# Tuning an antibody against a MarR family regulator

The target is a MarR family transcriptional regulator from Streptomycetaceae, or possibly one domain of it. The binder is an antibody Fv with a heavy and a light chain.

Target sequence: MPGALRQLVIDHLRAHPDEAFTATKISRVIEKSSGAIANALDKLVKDGVADQMSDRPGTYRMATPNDKA

Starting design: VH: QVQLVQSGAEVKKPGSSVKVSCKASGGTSNVYRLSWVRQAPGQGLEWMGWILAGFGETNYAQKFQGRVIITADESSNTAYMELNSLKSEDTAVYYCAKRPISFIVDDDDDDYKYKFIWGQGTMVTVSS VL: DIVLTQTPLSLPVSLGDQASISCRSSQSVVDYYGDTLFHWYLQKPGQSPKLLIYKVSNRASGVPDRFSGSGSGTDFTLKISRVEAEDLGVYFCSQVDQSGTLTFGAGTKLELK

Predicted starting complex, target first:
């Protein structure tokens, strides 16, 4: 189904909004490849739904409501 | 290091309200979960609720639902706990507590996710 | 909804004794990763609680190896192999659910006979 992985990733981030996750860590729960999850996370960051908190490794969490320039 | 400094002791009459402040200093994150926990004299620890600073979401223990209001002022890094309709059984030391880091890379790495930083406590005495 | 029942509530010891404290949870809490979010804290007089054991059996950094935690499901145990004076105080078990709700046991006072 289109968007099913996206929603699963959103649901995980929303359940833990004060934690940041790698794609690899989320893949332990969602049972999809870490590559697919990383792509979903990158799109969520582009869309303003998630924030990237680090790189190497990339870590991601739910975007805050007022996180705008 | 992060420190949590709470407002001073208060003496209140039954039916009144108290608002305790908890100021975080030395922290670097705008997003954190801060809990309020109380301890009546000679008794155990009782969780009252938390606020997720940065998002403004709150979660209250059922016992305190309708009497507690937890807020945060992000500009001053200060959280507040207001307890209304005070009773003598609300006499306790009130603590704020948070985790020191708001993001975590891996569950296997470190005990810091579970090491809460506690305020010094605020004694609230409710007497008639 | 979670209730943690600690026994005993008071544990008189002599220095050098082995001590054992039990905590029973009304329901098991396991996070999305399969971890049991069950912890032990020590509160010394005039101090806030300090983490001893996290996730059932992991000693926090700086905690001596005379402390050990065990258990599964709903039944958990903290053991001290040789009690020292610095170990006196009140021990609390705790669970954290996925919503961040903290539950504490009533405490066990470890005190000299």
């Amino acid at each position: 189904m289109p968007g099913a992985l996206r929603q699963l990733v959103i649901d995980h981030l929303r359940a833990h909004p004060d934690e940041a996750f790698t794609a690899t860590k989320i893949s332990r729960v969602i049972e999809k490849s870490s590559g697919a999850i990383a792509n979903a996370l990158d799109k969520l960051v582009k869309d303003g739904v998630a924030d990237q908190m680090s790189d190497r490794p990339g870590t991601y969490r739910m975007a805050t409501p007022n996180d705008k320039a | 290091q992060v420190q949590l400094v709470q407002s001073g002791a208060e003496v209140k009459k039954p039916g009144s309200s108290v608002k305790v402040s908890c100021k975080a200093s030395g922290g670097t994150s705008n997003v954190y979960r801060l809990s309020w926990v109380r301890q009546a004299p000679g008794q155990g620890l009782e969780w009252m609720g938390w606020i997720l600073a940065g998002f403004g979401e709150t979660n209250y223990a059922q016992k305190f639902q309708g009497r507690v209001i937890i807020t945060a002022d992000e500009s001053s890094n200060t959280a507040y706990m207001e307890l209304n309709s005070l009773k003598s059984e609300d006499t306790a030391v009130y603590y704020c507590a948070k985790r020191p880091i708001s993001f975590i890379v891996d569950d296997d790495d470190d005990d810091y996710k579970y090491k809460f930083i506690w305020g010094q406590g605020t004694m609230v005495t409710v007497s008639s | 909804d979670i209730v943690l029942t600690q026994t005993p509530l008071s544990l008189p010891v002599s220095l050098g004794d082995q001590a054992s404290i039990s905590c029973r949870s009304s329901q098991s809490v396991v996070d999305y990763y399969g971890d049991t979010l069950f912890h032990w804290y020590l509160q010394k007089p005039g101090q806030s609680p300090k983490l001893l054991i996290y996730k059932v059996s992991n000693r926090a950094s700086g905690v001596p190896d005379r402390f050990s935690g065990s258990g599964s499901g709903t039944d958990f145990t903290l053991k001290i192999s040789r009690v020292e004076a610095e170990d006196l105080g009140v021990y609390f078990c705790s669970q954290v659910d996925q919503s961040g709700t903290l539950t504490f046991g009533a405490g066990t006072k470890l005190e000299l006979k």

The site centres on a target loop, H16 to D18, which leads into a strand, E19 to F21. On one side lie the strand residues M53, T59, R61 and M62, followed by a loop carrying T64 and P65. On the other is a helix bearing K25, R28 and V29.

Antibody residues are always marked heavy or light, and unmarked residues belong to the target. Numbering runs sequentially along each chain, without an antibody numbering scheme. All structures and binding effects described here come from predictions, and none has been measured.

## Trial 1: heavy R33H and F55D

With heavy R33H in CDR-H1 and heavy F55D in CDR-H2, the antibody is predicted to bind worse than the starting design. It has no reliable pose, so only the old contacts offer clues.

Heavy R33 forms a salt bridge with D18, which a shorter, mostly neutral histidine would struggle to keep. Heavy F55 rests against P17, M62, T64 and P65, a largely nonpolar patch that seems ill suited to aspartate. Either mutation could be responsible, and neither is kept.

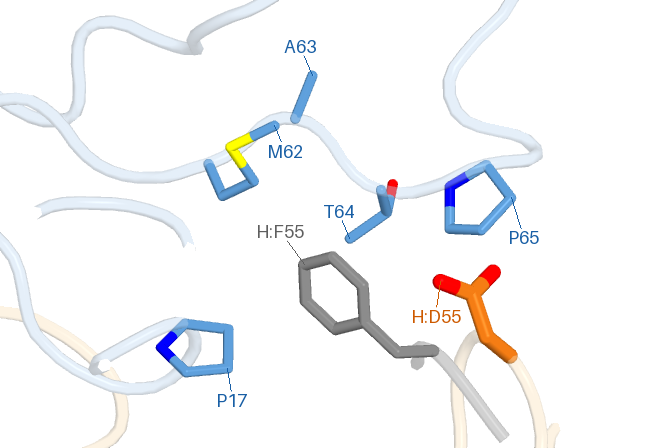
Heavy F55D, overlaid on the earlier pose near P17, M62, T64 and P65, with the old side chain gray, the new one orange and target residues blue. The close-ups each come from a single predicted structure, whose polar contacts are dashed; only those that persist from model to model count as bonds in the text.

## Trial 2: heavy S29G, V31A, S102P and F116T

Combining heavy S29G and V31A in CDR-H1 with heavy S102P and F116T in CDR-H3 gives a poorer predicted binder, which is dropped. Its position on the target is uncertain.

Heavy V31 has the most to lose, since it lies against D18, R61 and T64. Heavy S29 only grazes R61, heavy S102 grazes A20, and heavy F116 has no lasting contact. Glycine and proline also change backbone flexibility, so the cause could lie in loop shape.

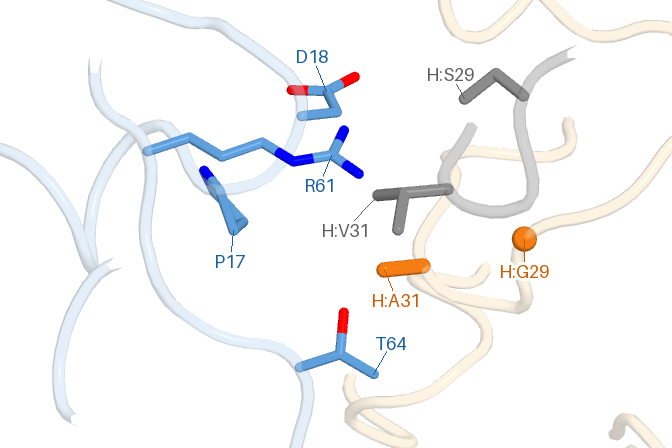
Heavy V31A and S29G beside target P17, D18, R61 and T64.

## Trial 3: heavy S102L and V105I

Heavy S102L and V105I, both in CDR-H3, leave predicted binding about the same.

Heavy L102 touches E19 and makes backbone hydrogen bonds with D18 and A20, while heavy I104 gains a backbone bond to A20. This is how a loop pairs with a strand edge, and it requires no particular side-chain group. However, heavy I105 keeps T22 but loses T59, and heavy V31 leaves D18. Gains and losses may cancel, and the starting design stays.

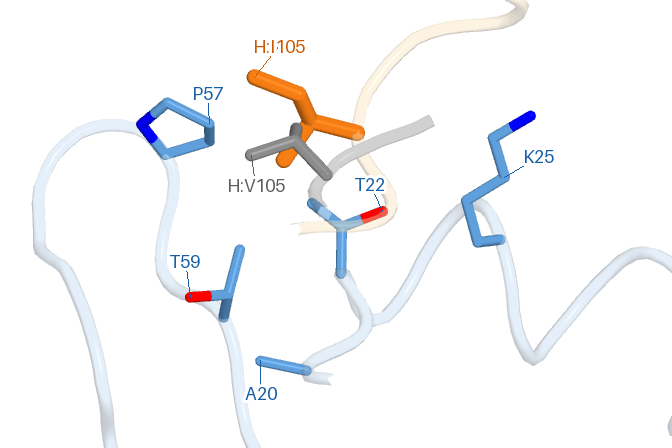
Heavy V105I among target A20, T22, K25, P57 and T59.

## Trial 4: heavy V31A

Tested alone, heavy V31A makes little difference to predicted binding.

Alanine gives up the valine's contacts with D18, R61 and T64 and merely brushes P17. Heavy R33 and L52 lose their packing against D18, while heavy F103 gains R61. The valine appears dispensable here, so its loss alone is unlikely to explain trial 2. The mutation is not carried forward.

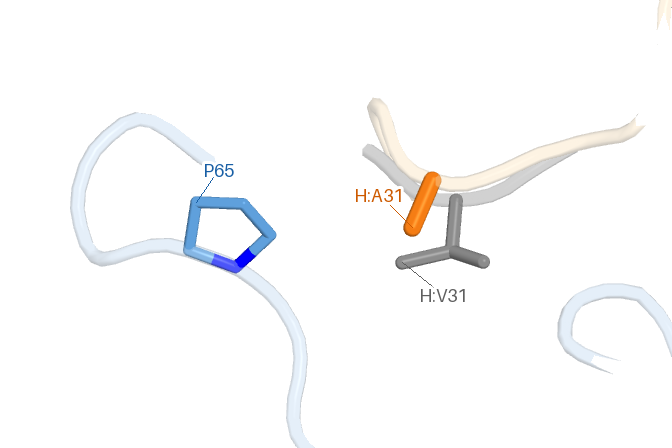
Heavy V31A near target P65, with the old binder overlaid on the new pose.

## Trial 5: heavy F103K and V105L, light Y32D and Y33V

The modelled interface deteriorates when heavy F103K and V105L are joined by light Y32D and Y33V in CDR-L1. No dependable pose emerges, and the set is discarded.

Light Y33 hydrogen-bonds to H12 and covers F21, K25 and V29, a span that valine probably cannot match. Light Y32 and heavy F103 make only faint contacts, but both trade a ring for a charge, and heavy V105L reshapes the contact with T22 and T59. These effects cannot be separated.

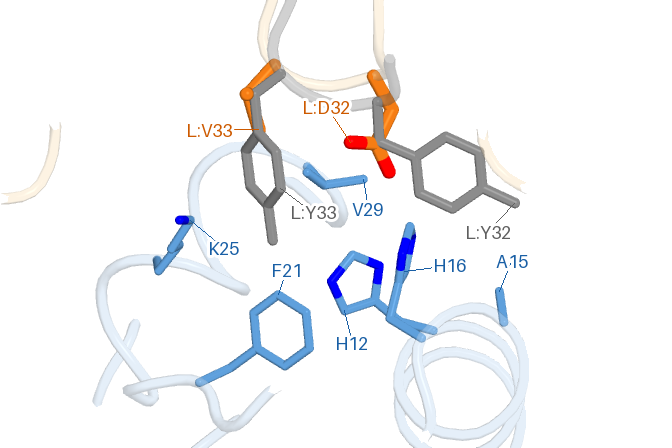
Light Y33V and Y32D, overlaid on the earlier pose near H12, A15, H16, F21, K25 and V29.

## Trial 6: heavy L52I and S102P

The variant with heavy L52I and S102P is predicted to bind about as well as the starting design, which remains the best design so far.

In CDR-H2, heavy I52 holds on to P17 but loses the leucine's contact with D18. Heavy P102 has no persistent contact, while heavy V105 picks up A20. Both leucine and isoleucine seem to offer a suitable nonpolar surface for the ring of P17.

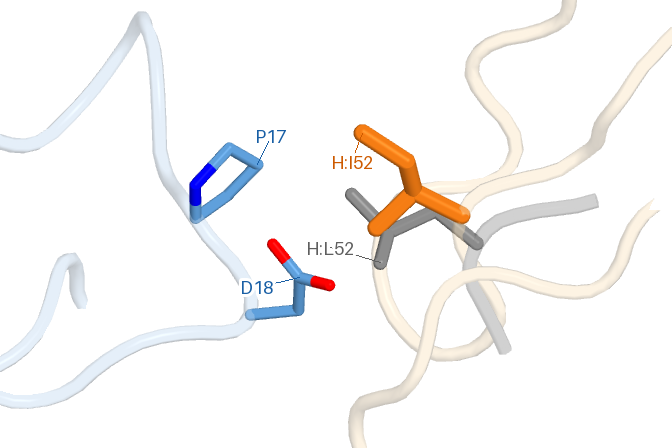
Heavy L52I next to target P17 and D18.

## Trial 7: heavy R99M, F103L and D106L, light Y33Q

Heavy R99M, F103L and D106L, together with light Y33Q, make a poorer predicted binder and are set aside. The antibody cannot be placed with confidence.

Heavy R99 in CDR-H3 forms salt bridges with D18 and E19, which neutral methionine cannot do. Glutamine also removes the light Y33 ring from F21, K25 and V29. Heavy F103 and D106 have little or no contact to lose. The missing charge is a plausible cause, though it is not tested alone.

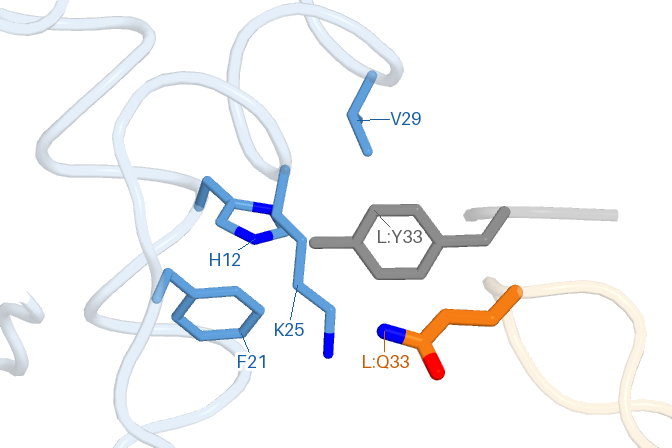
Light Y33Q beside target H12, F21, K25 and V29.

## Trial 8: heavy V105T

With heavy V105T alone, the antibody is predicted to bind far better. This becomes the best design so far.

Threonine has nearly the shape of valine, with a hydroxyl replacing a methyl. It stays against T22 and lets go of T59, and the whole pose shifts. Heavy V31 moves from D18 and R61 to M62 and A63, while heavy R33 trades packing on D18 for P17.

A small polar side chain may suit the neighbourhood of T22 better than a purely hydrophobic one. No hydrogen bond from the new hydroxyl is evident, though, so the local contacts do not explain the size of the gain.

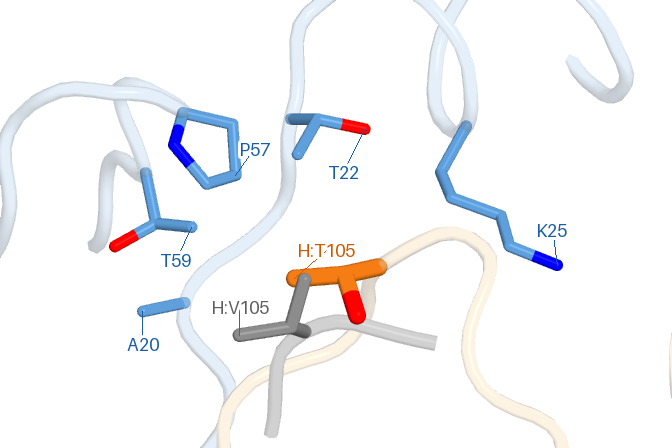
Heavy V105T among target A20, T22, K25, P57 and T59.

## Trial 9: light Y33K

Light Y33K is predicted to bind far worse than the best design so far, and the tyrosine stays.

In the shifted pose, light Y33 leans on K25, whereas lysine finds no stable partner. Its positive charge is probably repelled by K25 and R28 on this helix. The effect reaches the heavy chain too: heavy S29 and V31 lose hydrogen bonds to R61, although heavy R33 gains a salt bridge with D18.

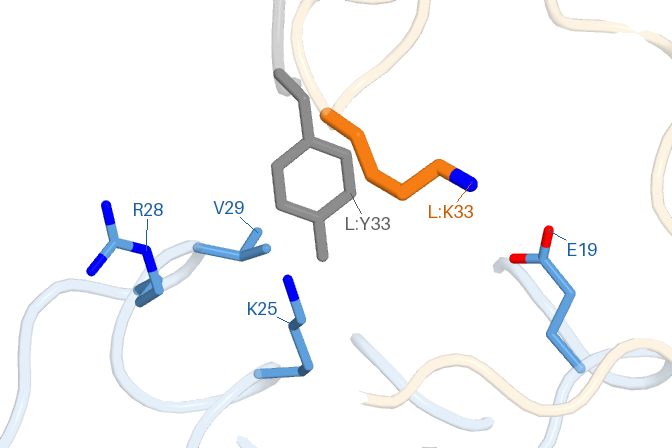
Light Y33K near target E19, K25, R28 and V29.

## Trial 10: heavy K113R and light Y33L

The modelled interface improves with heavy K113R and light Y33L, and both enter the best design so far.

In CDR-H3, heavy K113 has a salt bridge with E19, while the arginine lies against that residue instead. Light L33 gives up K25 and just reaches V29.

The heavy chain rearranges much as in trial 9, losing the hydrogen bonds to R61 and gaining the salt bridge with D18, so those changes cannot explain the opposite outcomes. An uncharged leucine may be easier than lysine to fit beside the basic helix, but neither mutation can take the credit alone.

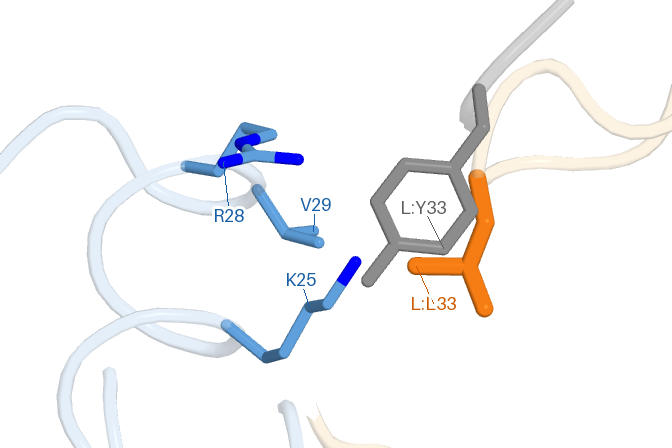
Light Y33L beside target K25, R28 and V29.

## Trial 11: heavy P100L, S102R, T105V and R113K

Heavy P100L, S102R, T105V and R113K, all in CDR-H3, yield a much poorer predicted binder. None is kept.

Heavy R102 preserves the serine's backbone bonds to D18 and A20 and adds a salt bridge with E19. Meanwhile, heavy K113 loses E19 and heavy L100 loses the proline's faint touch on D18. Heavy V105 still meets T22, but it undoes the mutation from trial 8, making it a natural suspect. An added salt bridge does not guarantee a better prediction.

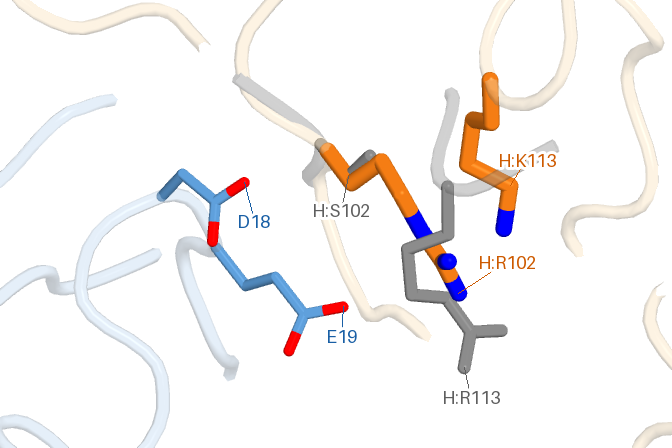
Heavy S102R and R113K near target D18 and E19.

## Trial 12: heavy F55N

On its own, heavy F55N is predicted to bind worse, so it is not adopted.

The phenylalanine spreads across P17, M62, A63, T64 and P65, while asparagine makes no sustained contact. A small polar amide probably cannot replace that nonpolar cover. This also fits the result with aspartate in trial 1.

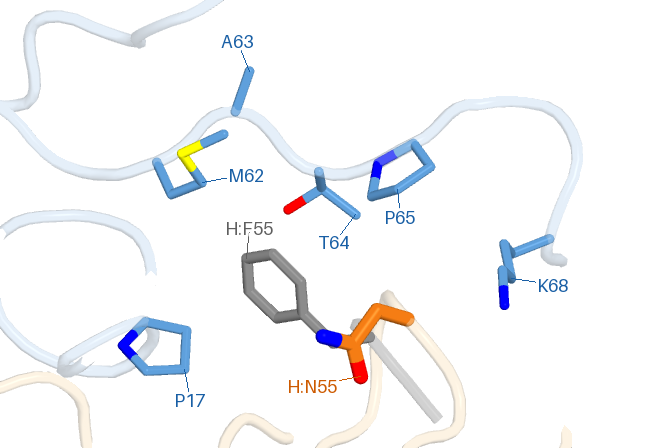
Heavy F55N near target P17 and M62 to P65.

## Trial 13: heavy L52I, F55L and F103Y, light Y32K

Heavy L52I, F55L and F103Y, combined with light Y32K, give a better predicted binder. All are carried into the best design so far.

Heavy Y103 keeps the phenylalanine's contacts with A20, M53 and T59 and extends to S54, perhaps through the added reach of its hydroxyl. Heavy I52 retains P17, and heavy L55 leaves the old patch for R14. Light K32 keeps only V29, giving up H12, H16, F21 and a hydrogen bond to E19.

Elsewhere, heavy R33 loses its salt bridge with D18 but gains P17 and a hydrogen bond to the backbone of A15. With so many contacts exchanged, the gain belongs to the combination.

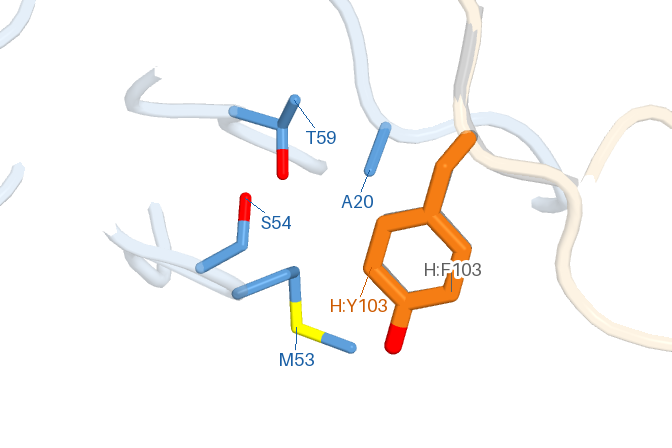
Heavy F103Y against target A20, M53, S54 and T59.

## Trial 14: heavy I52L and I104V

The modelled interface deteriorates sharply with heavy I52L and I104V, and both are left behind.

Heavy L52 still meets P17. Heavy V104 keeps its backbone bonds to A20 and T22 and its contacts with F21 and K25, but the shorter side chain loses E19. Heavy R33 also loses P17 and a backbone bond to D18, and heavy L55 leaves R14, although heavy R99 gains a salt bridge with D18.

Swapping leucine and isoleucine at heavy 52 appeared to matter little in trial 6. That points toward heavy I104V, though the surrounding design has since changed.

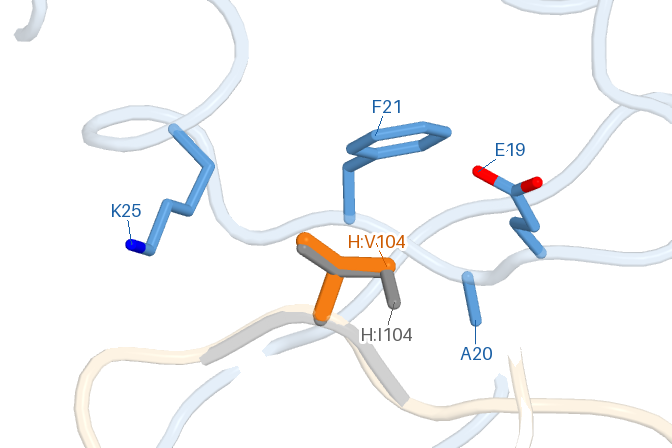
Heavy I104V beside target E19, A20, F21 and K25.

## Trial 15: heavy Y32W, L55V, Y103K and D106T

A variant carrying heavy Y32W, L55V, Y103K and D106T is predicted to bind far worse and is dropped. Its pose is unresolved.

Lysine removes the heavy Y103 ring from A20, M53, S54 and T59, and valine may be too short to reach R14. Heavy D106T removes a negative charge near K25 and R28, while tryptophan adds bulk where heavy Y32 skims P17 and D18. Any of these could contribute.

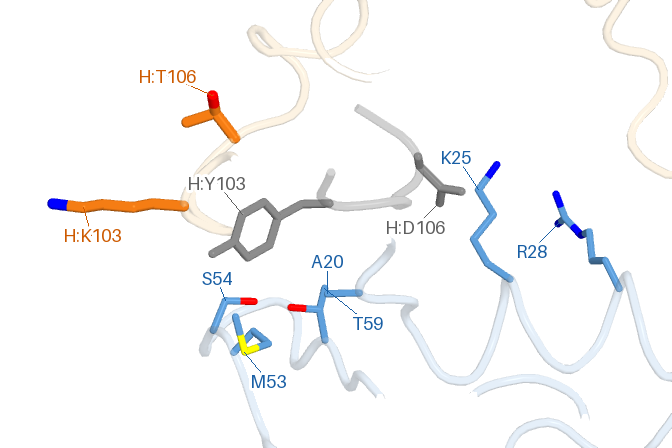
Heavy Y103K and D106T, overlaid on the earlier pose near A20, K25, R28, M53, S54 and T59.

## Trial 16: heavy S29Y, Y32F, L55F and R99L

Heavy S29Y, Y32F, L55F and R99L produce a much poorer predicted binder, with no trustworthy pose. The best design so far is unchanged.

Heavy S29 hydrogen-bonds to R61, a contact that bulky tyrosine could disrupt, and leucine cannot keep the salt bridge between heavy R99 and E19. Heavy Y32F removes a hydroxyl at the fringe of the interface. Phenylalanine was accommodated at heavy 55 earlier but may not suit the present pose. The loss of heavy R99 echoes trial 7, again without being isolated.

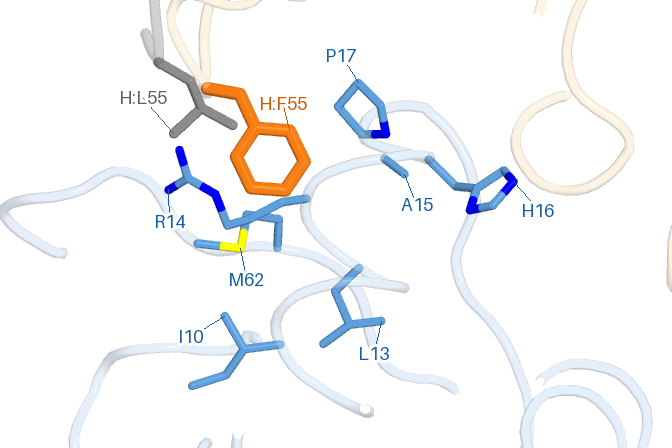
Heavy L55F, overlaid on the earlier pose near L13, R14, H16, P17 and M62.

## The final design

The best design overall comes from trial 13. It carries heavy L52I, F55L, F103Y, V105T and K113R, plus light Y32K and Y33L. It is predicted to bind far better than the starting design, and its interface is modelled with confidence.

Final sequence: VH: QVQLVQSGAEVKKPGSSVKVSCKASGGTSNVYRLSWVRQAPGQGLEWMGWIIAGLGETNYAQKFQGRVIITADESSNTAYMELNSLKSEDTAVYYCAKRPISYITDDDDDDYRYKFIWGQGTMVTVSS VL: DIVLTQTPLSLPVSLGDQASISCRSSQSVVDKLGDTLFHWYLQKPGQSPKLLIYKVSNRASGVPDRFSGSGSGTDFTLKISRVEAEDLGVYFCSQVDQSGTLTFGAGTKLELK

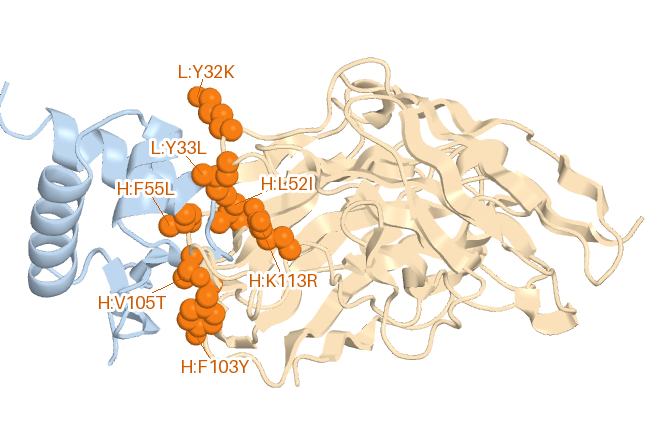
The final complex, with the target pale blue, the binder pale orange and side chains that differ from the start shown as orange spheres.

## What this target wants from a binder

The predictions favor a CDR-H3 that pairs with the target's strand edge, using the backbones of heavy S102 and I104 to bond with D18, A20 and T22. Around that pairing, they favor isoleucine at heavy 104 against E19, F21 and K25, and a ring at heavy 103 over A20, M53 and T59, with heavy I101 covering M53 and R61. The clearest single predicted gain comes from threonine at heavy 105, beside T22 and P57.

Around the acidic D18 and E19, the favored design has arginines at heavy 33, 99 and 113, though their individual contributions are untested. It also has nonpolar side chains at heavy 52 and 55, facing P17 and R14, and a serine at heavy 29 bonded to R61.

The predictions argue most directly against lysine at light 33, near K25 and R28, and against asparagine at heavy 55. Charge has to be judged position by position, since the final design accommodates lysine next door at light 32. With less certainty, they also discourage removing the charge at heavy 99, putting lysine at heavy 103 or shortening heavy 104.